Nanobody mutants against a bacterial 8-oxo-dGTP diphosphatase

This site asks one small surface to satisfy two kinds of chemistry. Aromatic and apolar side chains on the target (F27, Y30, Y35, W83, W117) want greasy, well-shaped partners, while close by sit charged groups of both signs: lysines K29 and K77, and aspartates D26 and D75. Between them run strands that offer backbone and polar groups for hydrogen bonds. A binder has to bury the first kind without stranding the second.

The target is bacterial 8-oxo-dGTP diphosphatase, an enzyme that clears oxidized dGTP from the nucleotide pool before it can be built into DNA. No laboratory measurements stand behind this page: the structures and the binding effects are all computational predictions.

Target sequence: MTHVVVGIIIKNTKPESYLLVSSIKDFGKYTGYYYPVGGHVDEGEGELGALKRETKEELNVNIIKAKKIVDTDSDIKNQKTSWYLCEIDSYNFNIDSRELKDVGFFTKEEMGKMNIWPATKKIFKKYIFNKN

The binder is a nanobody, a single antibody domain that binds mainly through three loops, CDR1 to CDR3. Numbering is sequential along each chain, not an antibody scheme.

Starting nanobody: QVQLVESGGGLVQAGGSLRLSCAASRSISSIDLMGWYRQAPGKQRELVADITDDGSTDYADSVKGRFTIARDNAKNTAYLQMNSLKPEDTAVYYCNAVRFGGYPRALWGQGTQVTVSS

In the starting model, CDR3 covers the aromatic patch: F100 lies on the target's Y30, W117 and P118, and P104 on its F27, Y35 and W117. Binder acids D32 and D53 pair with the target's K77, and D50 and D58 with its K29. This is the first working design. Each mutant below is compared with the working design of its moment.

1. The first mutant is D53G/V98L/G102S. D53, in CDR2, forms a salt bridge with the target's K77. In CDR3, V98 packs against W117, and G102 only grazes V6, Y35, T81, W83 and A119. Seemingly, the mutant's predicted affinity for the target is much lower than that of the working design, which stays unchanged. The model finds no dependable placement for the mutant, so no new contacts can be read. Glycine has no side chain to pair with K77, which may contribute, but the three mutations are not separated.

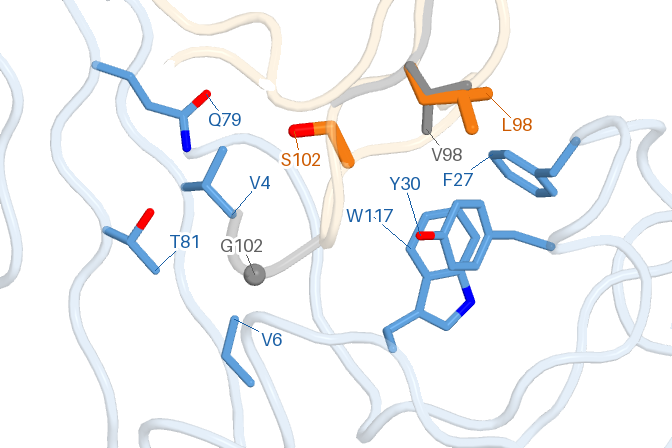
Close-up of V98L and G102S laid onto the earlier design's pose, with old side chains gray, new ones orange and the target's residues, among them V6, T81 and W117, blue. Dashes in these pictures mark polar contacts in a single prediction; the discussion ignores those that don't recur across predictions.

2. P104L changes one CDR3 residue. P104 sits against three aromatic residues of the target: F27, Y35 and W117. The P104L change is predicted to hurt binding, and the starting nanobody remains the working design. The mutant's pose is too uncertain to show what L104 touches. Leucine is also apolar, so polarity is an unlikely culprit; the loss of proline's rigidity may matter more.

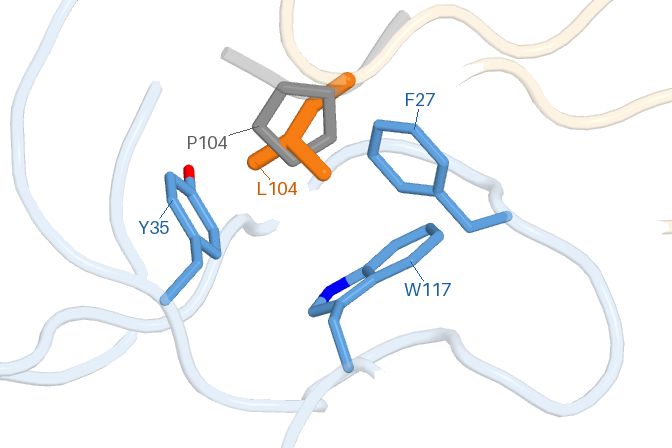
Close-up of P104L with the target's F27, Y35 and W117.

3. Y103I acts on the neighboring CDR3 position. Y103 packs on the target's V4 and on the glycines G38 and G39. Y103I leaves the nanobody a much stronger binder, by prediction, and it becomes the working design. I103 keeps all three contacts and adds Y35. The backbones of G101 and G102 now hydrogen-bond to W117 and T81, while S30, L33 and V98 lose their packing on K77, Y30 and W117 respectively. A likely reason is that isoleucine, compact and wholly apolar, suits the surface formed by V4 and Y35 in this pose.

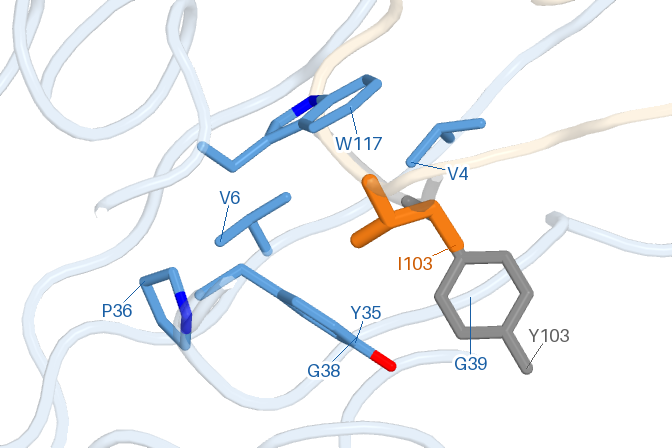
Close-up of Y103I with the target's V4, Y35, G38 and G39.

4. P104L is tested again, now alongside I103. P104 still packs on the target's F27, Y35 and W117. Seemingly, the P104L mutant's predicted affinity is much lower than that of the working design, so P104 stays. Again the complex is not modelled with any confidence. With the same substitution disfavored in two backgrounds, proline's stiffness, which leucine lacks, remains a reasonable explanation.

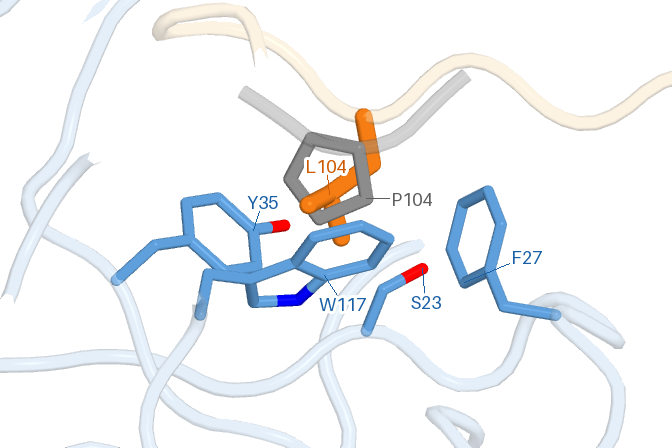
Close-up of P104L with the target's S23, F27, Y35 and W117.

5. G101A/I103R/A106K changes three CDR3 residues. The backbone of G101 hydrogen-bonds to the target's W117, I103 packs on V4, Y35, G38 and G39, and A106 packs on F27. The combined change is predicted to hurt binding badly, and none of it is kept. The model does not settle on a pose. I103R would put a long, charged side chain where a compact apolar one had rested on V4 and Y35, a plausible source of trouble, though the other two mutations may share the blame.

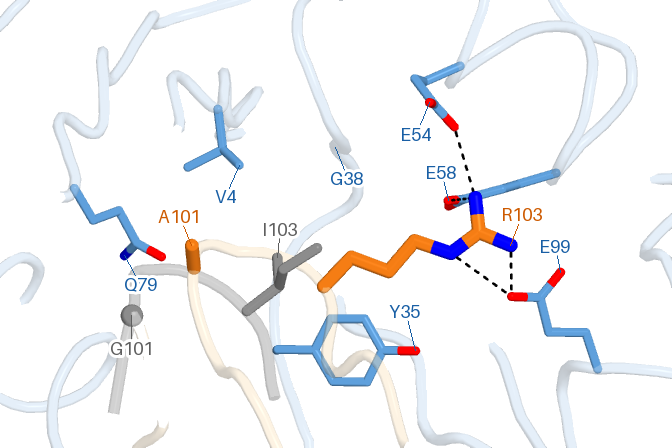
Close-up of G101A and I103R with target residues including V4, Y35, G38 and Q79.

6. I103W/P104V/A106Y brings larger side chains to two CDR3 positions and a smaller one to the third. Before the change, I103 covers the target's V4, Y35, G38 and G39, P104 covers F27, Y35 and W117, and A106 rests on F27. The triple mutation leaves the nanobody a much weaker binder, by prediction, and the working design stands. No reliable contacts emerge for the new residues. Two bulky rings may crowd this closely packed stretch, but the effects cannot be told apart.

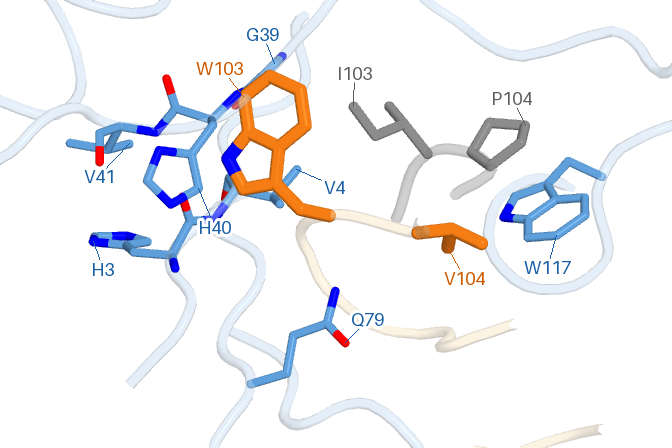
Close-up of I103W and P104V laid onto the earlier design's pose, with target residues including V4, G39, H40 and W117.

7. S30D/D32N/F100I/G102L spans CDR1 and CDR3. S30 and D32 make only marginal contact, S30 with the target's I76 and K77 and D32 with I76. F100 packs on Y30 and W117, and G102 hydrogen-bonds to T81 through its backbone. Seemingly, the quadruple mutant's predicted affinity is far below that of the working design, which is retained. Its binding pose is unresolved. Isoleucine lacks the aromatic ring that F100 sets against Y30 and W117, one possible reason among four mutations.

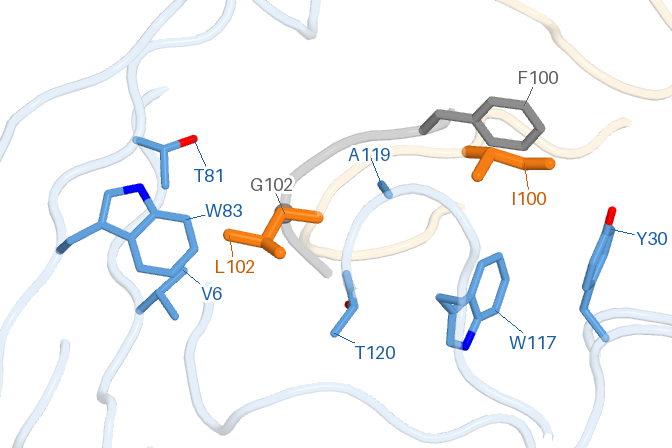
Close-up of F100I and G102L with target residues including Y30, T81, W83 and W117.

8. L33R/D53L/G102Q/I103R touches all three loops. L33 lightly brushes the target's K29 and Y30, and D53 has no lasting contact in the current model. The backbone of G102 bonds to T81, and I103 packs on V4, Y35, G38 and G39. The change is predicted to hurt binding severely, so all four original residues remain. No trustworthy pose is available. One concern is charge: L33R would bring a positive side chain toward the positive K29, though this mutant cannot isolate that effect.

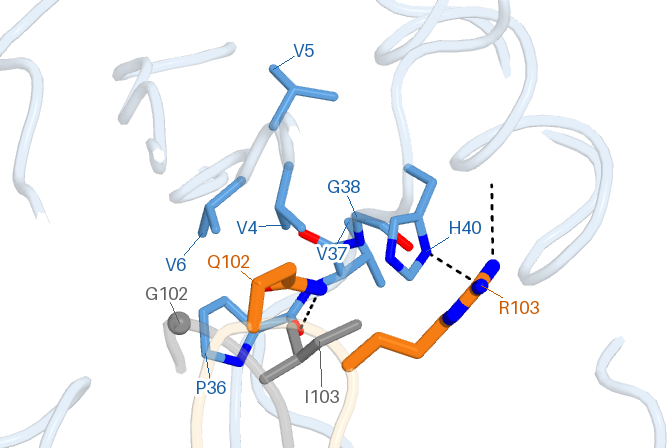
Close-up of G102Q and I103R with target residues including V4, V6, G38 and H40.

9. G101Q/P104F/R105V returns to CDR3. The backbone of G101 hydrogen-bonds to the target's W117, P104 packs on F27, Y35 and W117, and R105 makes slight contact with T2, F27 and Q79. The triple mutation leaves the nanobody a much weaker binder, by prediction, and the working design does not change. The new contacts cannot be established. Phenylalanine is larger and less rigid than proline, which may disturb the fit at 104, but the other mutations could matter as much.

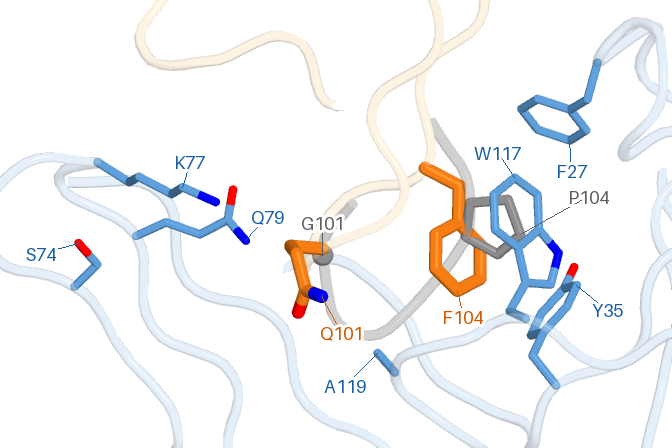
Close-up of G101Q and P104F with target residues including F27, Y35, Q79 and W117.

10. R99F/G101D/R105D/A106Q rewrites much of CDR3. R99 hydrogen-bonds to the target's T2, and the G101 backbone to W117. R105 has only loose contacts with T2, F27 and Q79, and A106 packs on F27. Seemingly, the mutant's predicted affinity is higher than that of the working design, and all four mutations are carried forward. The pose shifts. F99 packs on I76 and K77. The D101 side chain bonds to S74 and Q79 while its backbone reaches Q79 and T81. D105 forms a salt bridge with K77, and the Q106 side chain bonds to the backbone of D26. Elsewhere, V2 gains contacts with I76 and S30 a hydrogen bond to D75, while Y37 leaves G28 and K29, and R45 loses its salt bridge with D26. Opposite charges at D105 and K77 probably help, but the four contributions are not separated.

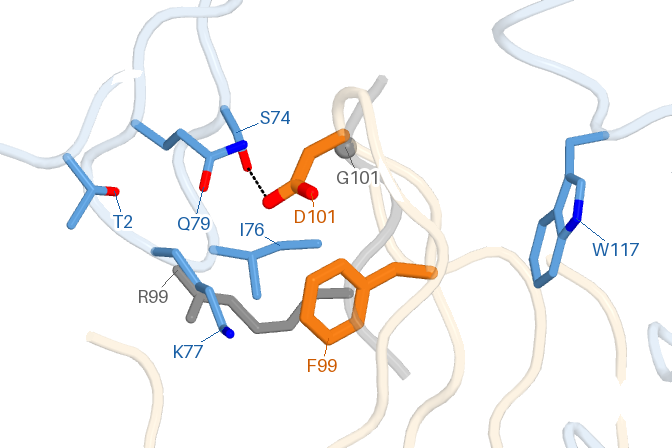
Close-up of R99F and G101D with target residues including S74, I76, K77 and Q79.

11. F100W/D101N/P104V/L107F builds on that loop. F100 packs on the target's Y35 and W117. D101 makes side-chain bonds to S74 and Q79, backbone bonds to Q79 and T81, and packing contact with S74. P104 packs on F27, Y35 and W117, and L107 barely reaches I76. The combined change is predicted to hurt binding greatly, and it is discarded. W100 actually spreads over more of the target, adding P36, W83, A119 and T120. N101 keeps only its backbone bonds, V104 loses Y35, F107 finds no stable partner, and Q106 drops its bond to D26. The neutral asparagine's loss of the side-chain bonds to S74 and Q79 may outweigh the extra packing.

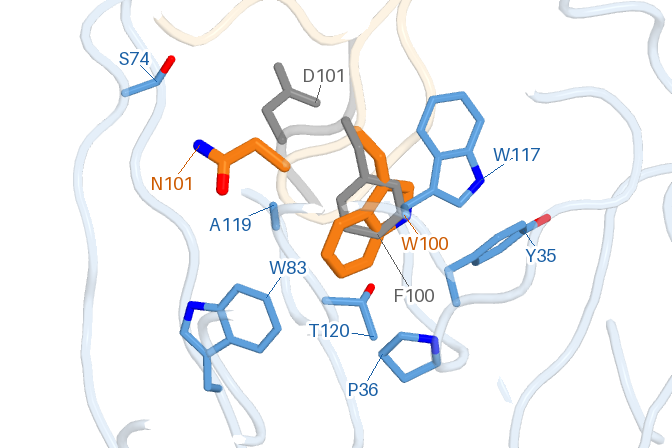
Close-up of F100W and D101N with target residues including Y35, S74, W83 and W117.

12. L33A/D53N/D58N moves to CDR1 and CDR2. L33 packs on the target's K29 and Y30, whereas D53 and D58 have no steady partner in this pose. The triple mutation leaves the nanobody a stronger binder, by prediction, and becomes part of the working design. A33 keeps Y30 but gives up K29; N53 still touches nothing consistently, and N58 just meets K29. D32 now packs on W117, and Y37 packs on and hydrogen-bonds to D26, while Q106 loses its bond to the D26 backbone. Since neither aspartate was paired, neutralizing them probably costs little; the contacts do not show which mutation brings the gain.

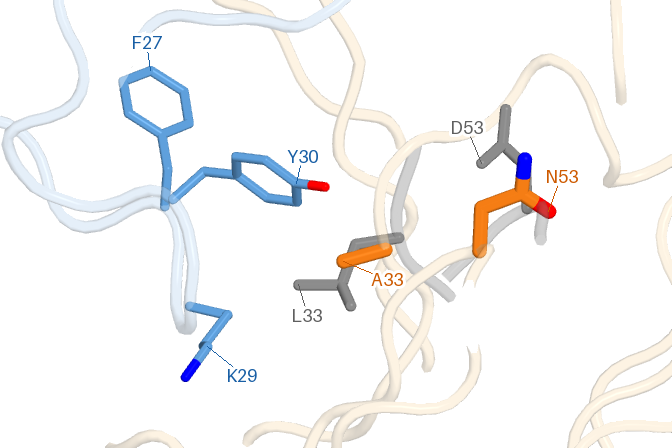
Close-up of L33A and D53N with the target's F27, K29 and Y30.

13. S30Y/D32P/F99N/L107Y alters CDR1 and CDR3 together. S30 hydrogen-bonds to the target's D75 and packs on D75 and I76. D32 packs on Y30, W117 and P118, F99 on I76 and K77, and L107 on I76. Seemingly, the mutant's predicted affinity is much lower than that of the working design, which is kept. The binder's new Y30 packs only on D75, P32 has no steady contact, and N99 and Y107 merely skim I76. V2 also lets go of I76, and Q1 of K77. New contacts from I103 to G38 and G39, and from D105 to H40, do not make up for this. Polar asparagine is probably a poor replacement for the aromatic ring on I76, although four mutations act at once.

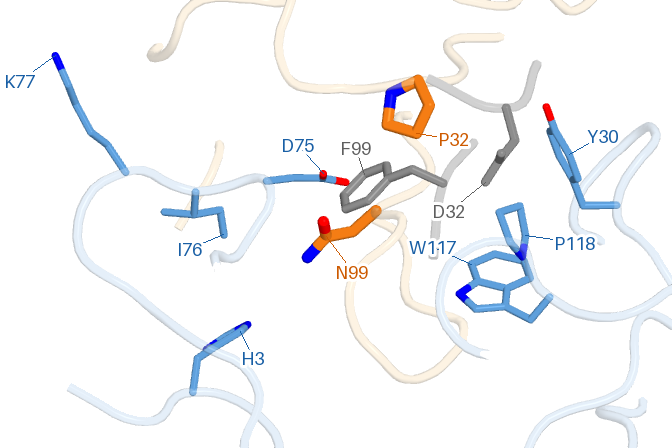
Close-up of D32P and F99N with target residues including Y30, I76, K77 and W117.

14. D105I is a single mutation in CDR3. D105 forms a salt bridge with the target's K77. The D105I change is predicted to hurt binding strongly, so the aspartate stays. I105 packs on H40 instead. S29 gains hydrogen bonds to D75, but D32 now lies near that same acid, and the contacts of Q1 with K77, of V2 with the I76 backbone and of S30 with D75 are lost. The simplest inference is that an apolar side chain cannot replace the charge pairing with K77.

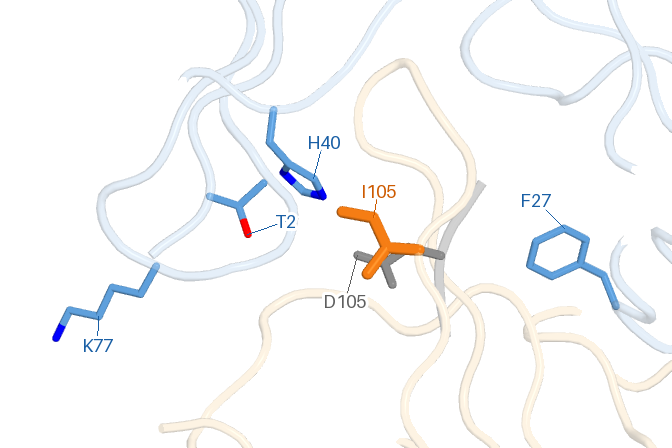
Close-up of D105I with the target's T2, F27, H40 and K77.

15. I103Y restores the starting residue at 103 within the much-changed loop. I103 packs on the target's V4 and H40. I103Y leaves the nanobody an equally good binder, by prediction, and the working design keeps I103. Y103 holds both contacts and adds a hydrogen bond to K77, while S30 loses its packing on D75 and D32 its packing on W117. The new polar contact may roughly balance those losses.

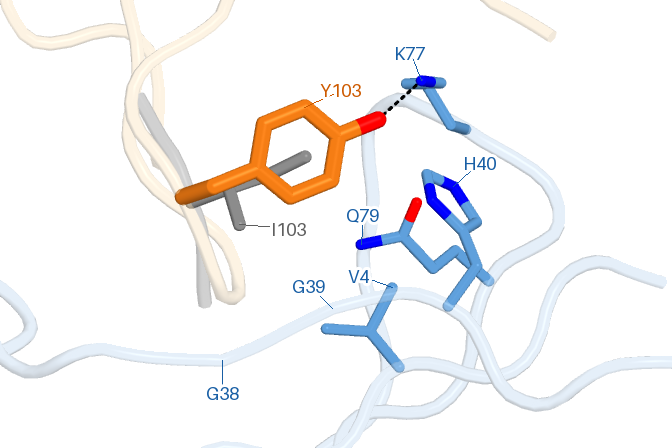
Close-up of I103Y with target residues including V4, H40, K77 and Q79.

16. V98I/I103W/D105S combines three CDR3 mutations. V98 packs on the target's F27, Y30 and W117, I103 on V4 and H40, and D105 pairs with K77. Seemingly, the mutant's predicted affinity is much lower than that of the working design, and none of the three is adopted. I98 loses Y30, W103 moves to G38 and G39, and S105 has only faint contact with F27 and K77. Q106 regains its bond to the D26 backbone, but D101 loses S74, S30 its packing on D75, and D32 its packing on W117. Neutral serine cannot form the salt bridge to K77, a likely part of the problem.

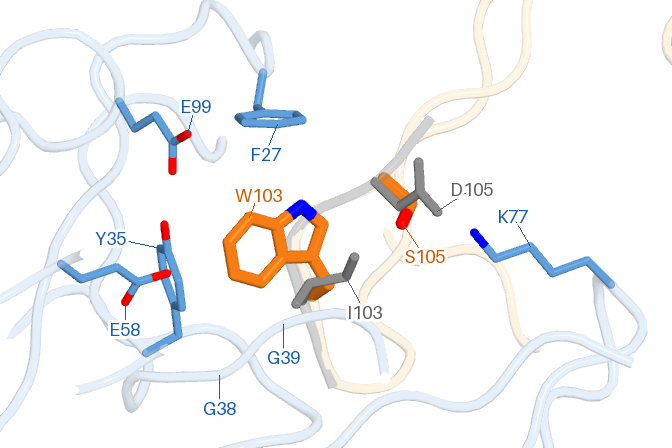
Close-up of I103W and D105S with target residues including F27, G38, G39 and K77.

17. F100E replaces the aromatic residue at the center of CDR3. F100 packs on the target's Y35 and W117. The F100E change is predicted to hurt binding heavily, and F100 is retained. E100 packs on W117, P118 and A119 and hydrogen-bonds to the A119 backbone, but Y35 is lost. I103 gains G38, while S30 loses both its contacts with D75 and D32 its packing on W117. A charged carboxylate is probably a poor match for this aromatic patch.

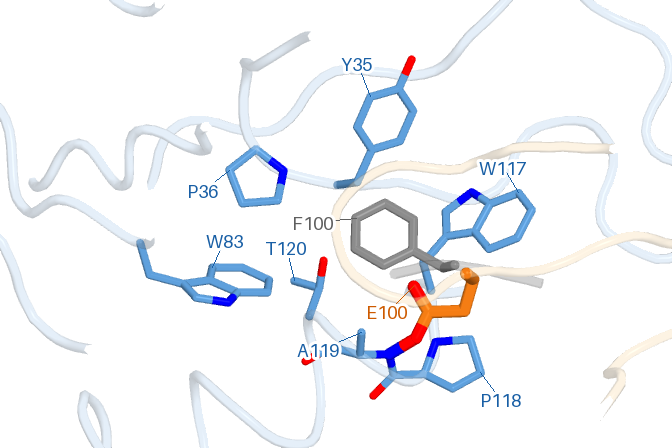
Close-up of F100E with target residues including Y35, W117, P118 and A119.

The best design overall is the one reached with L33A/D53N/D58N. It also carries Y103I and R99F/G101D/R105D/A106Q, and is predicted to bind far more strongly than the starting nanobody.

Final nanobody: QVQLVESGGGLVQAGGSLRLSCAASRSISSIDAMGWYRQAPGKQRELVADITNDGSTNYADSVKGRFTIARDNAKNTAYLQMNSLKPEDTAVYYCNAVFFDGIPDQLWGQGTQVTVSS

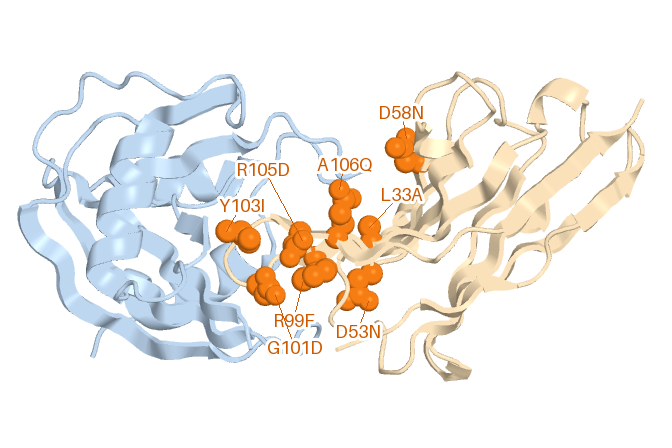
The whole final complex, with the target pale blue, the binder pale orange and the side chains that differ from the start shown as orange spheres.

What this target wants from a binder, as far as the predictions favor anything, is an apolar CDR3 core with acids placed beside it. The clearest evidence comes from single mutations. Position 104 favors proline against F27, Y35 and W117: leucine is disfavored twice, and valine and phenylalanine appear only in failing combinations. Position 100 favors phenylalanine on Y35 and W117; glutamate is strongly disfavored, while isoleucine and tryptophan are never tested alone. Position 105 favors aspartate opposite K77, and isoleucine there is costly.

Position 103 depends on its surroundings. Isoleucine is far better than tyrosine in the original loop but only its equal in the later one, and arginine and tryptophan occur only in mutants that do poorly. Elsewhere the advice is softer, because mutations came together. An aromatic residue at 99 for I76, aspartate at 101 for S74 and Q79, and glutamine at 106 beside F27 arrive in one favorable set. Alanine at 33 and asparagine at 53 and 58 arrive in another, so a small residue near Y30 and fewer unpaired acids appear at least tolerated.

The predictions advise against placing charge on the aromatic patch, leaving K77 without its acid, or trading the proline for a more flexible side chain. They also caution that added contact area alone does not ensure a better binder, as the tryptophan at 100 shows within its combination.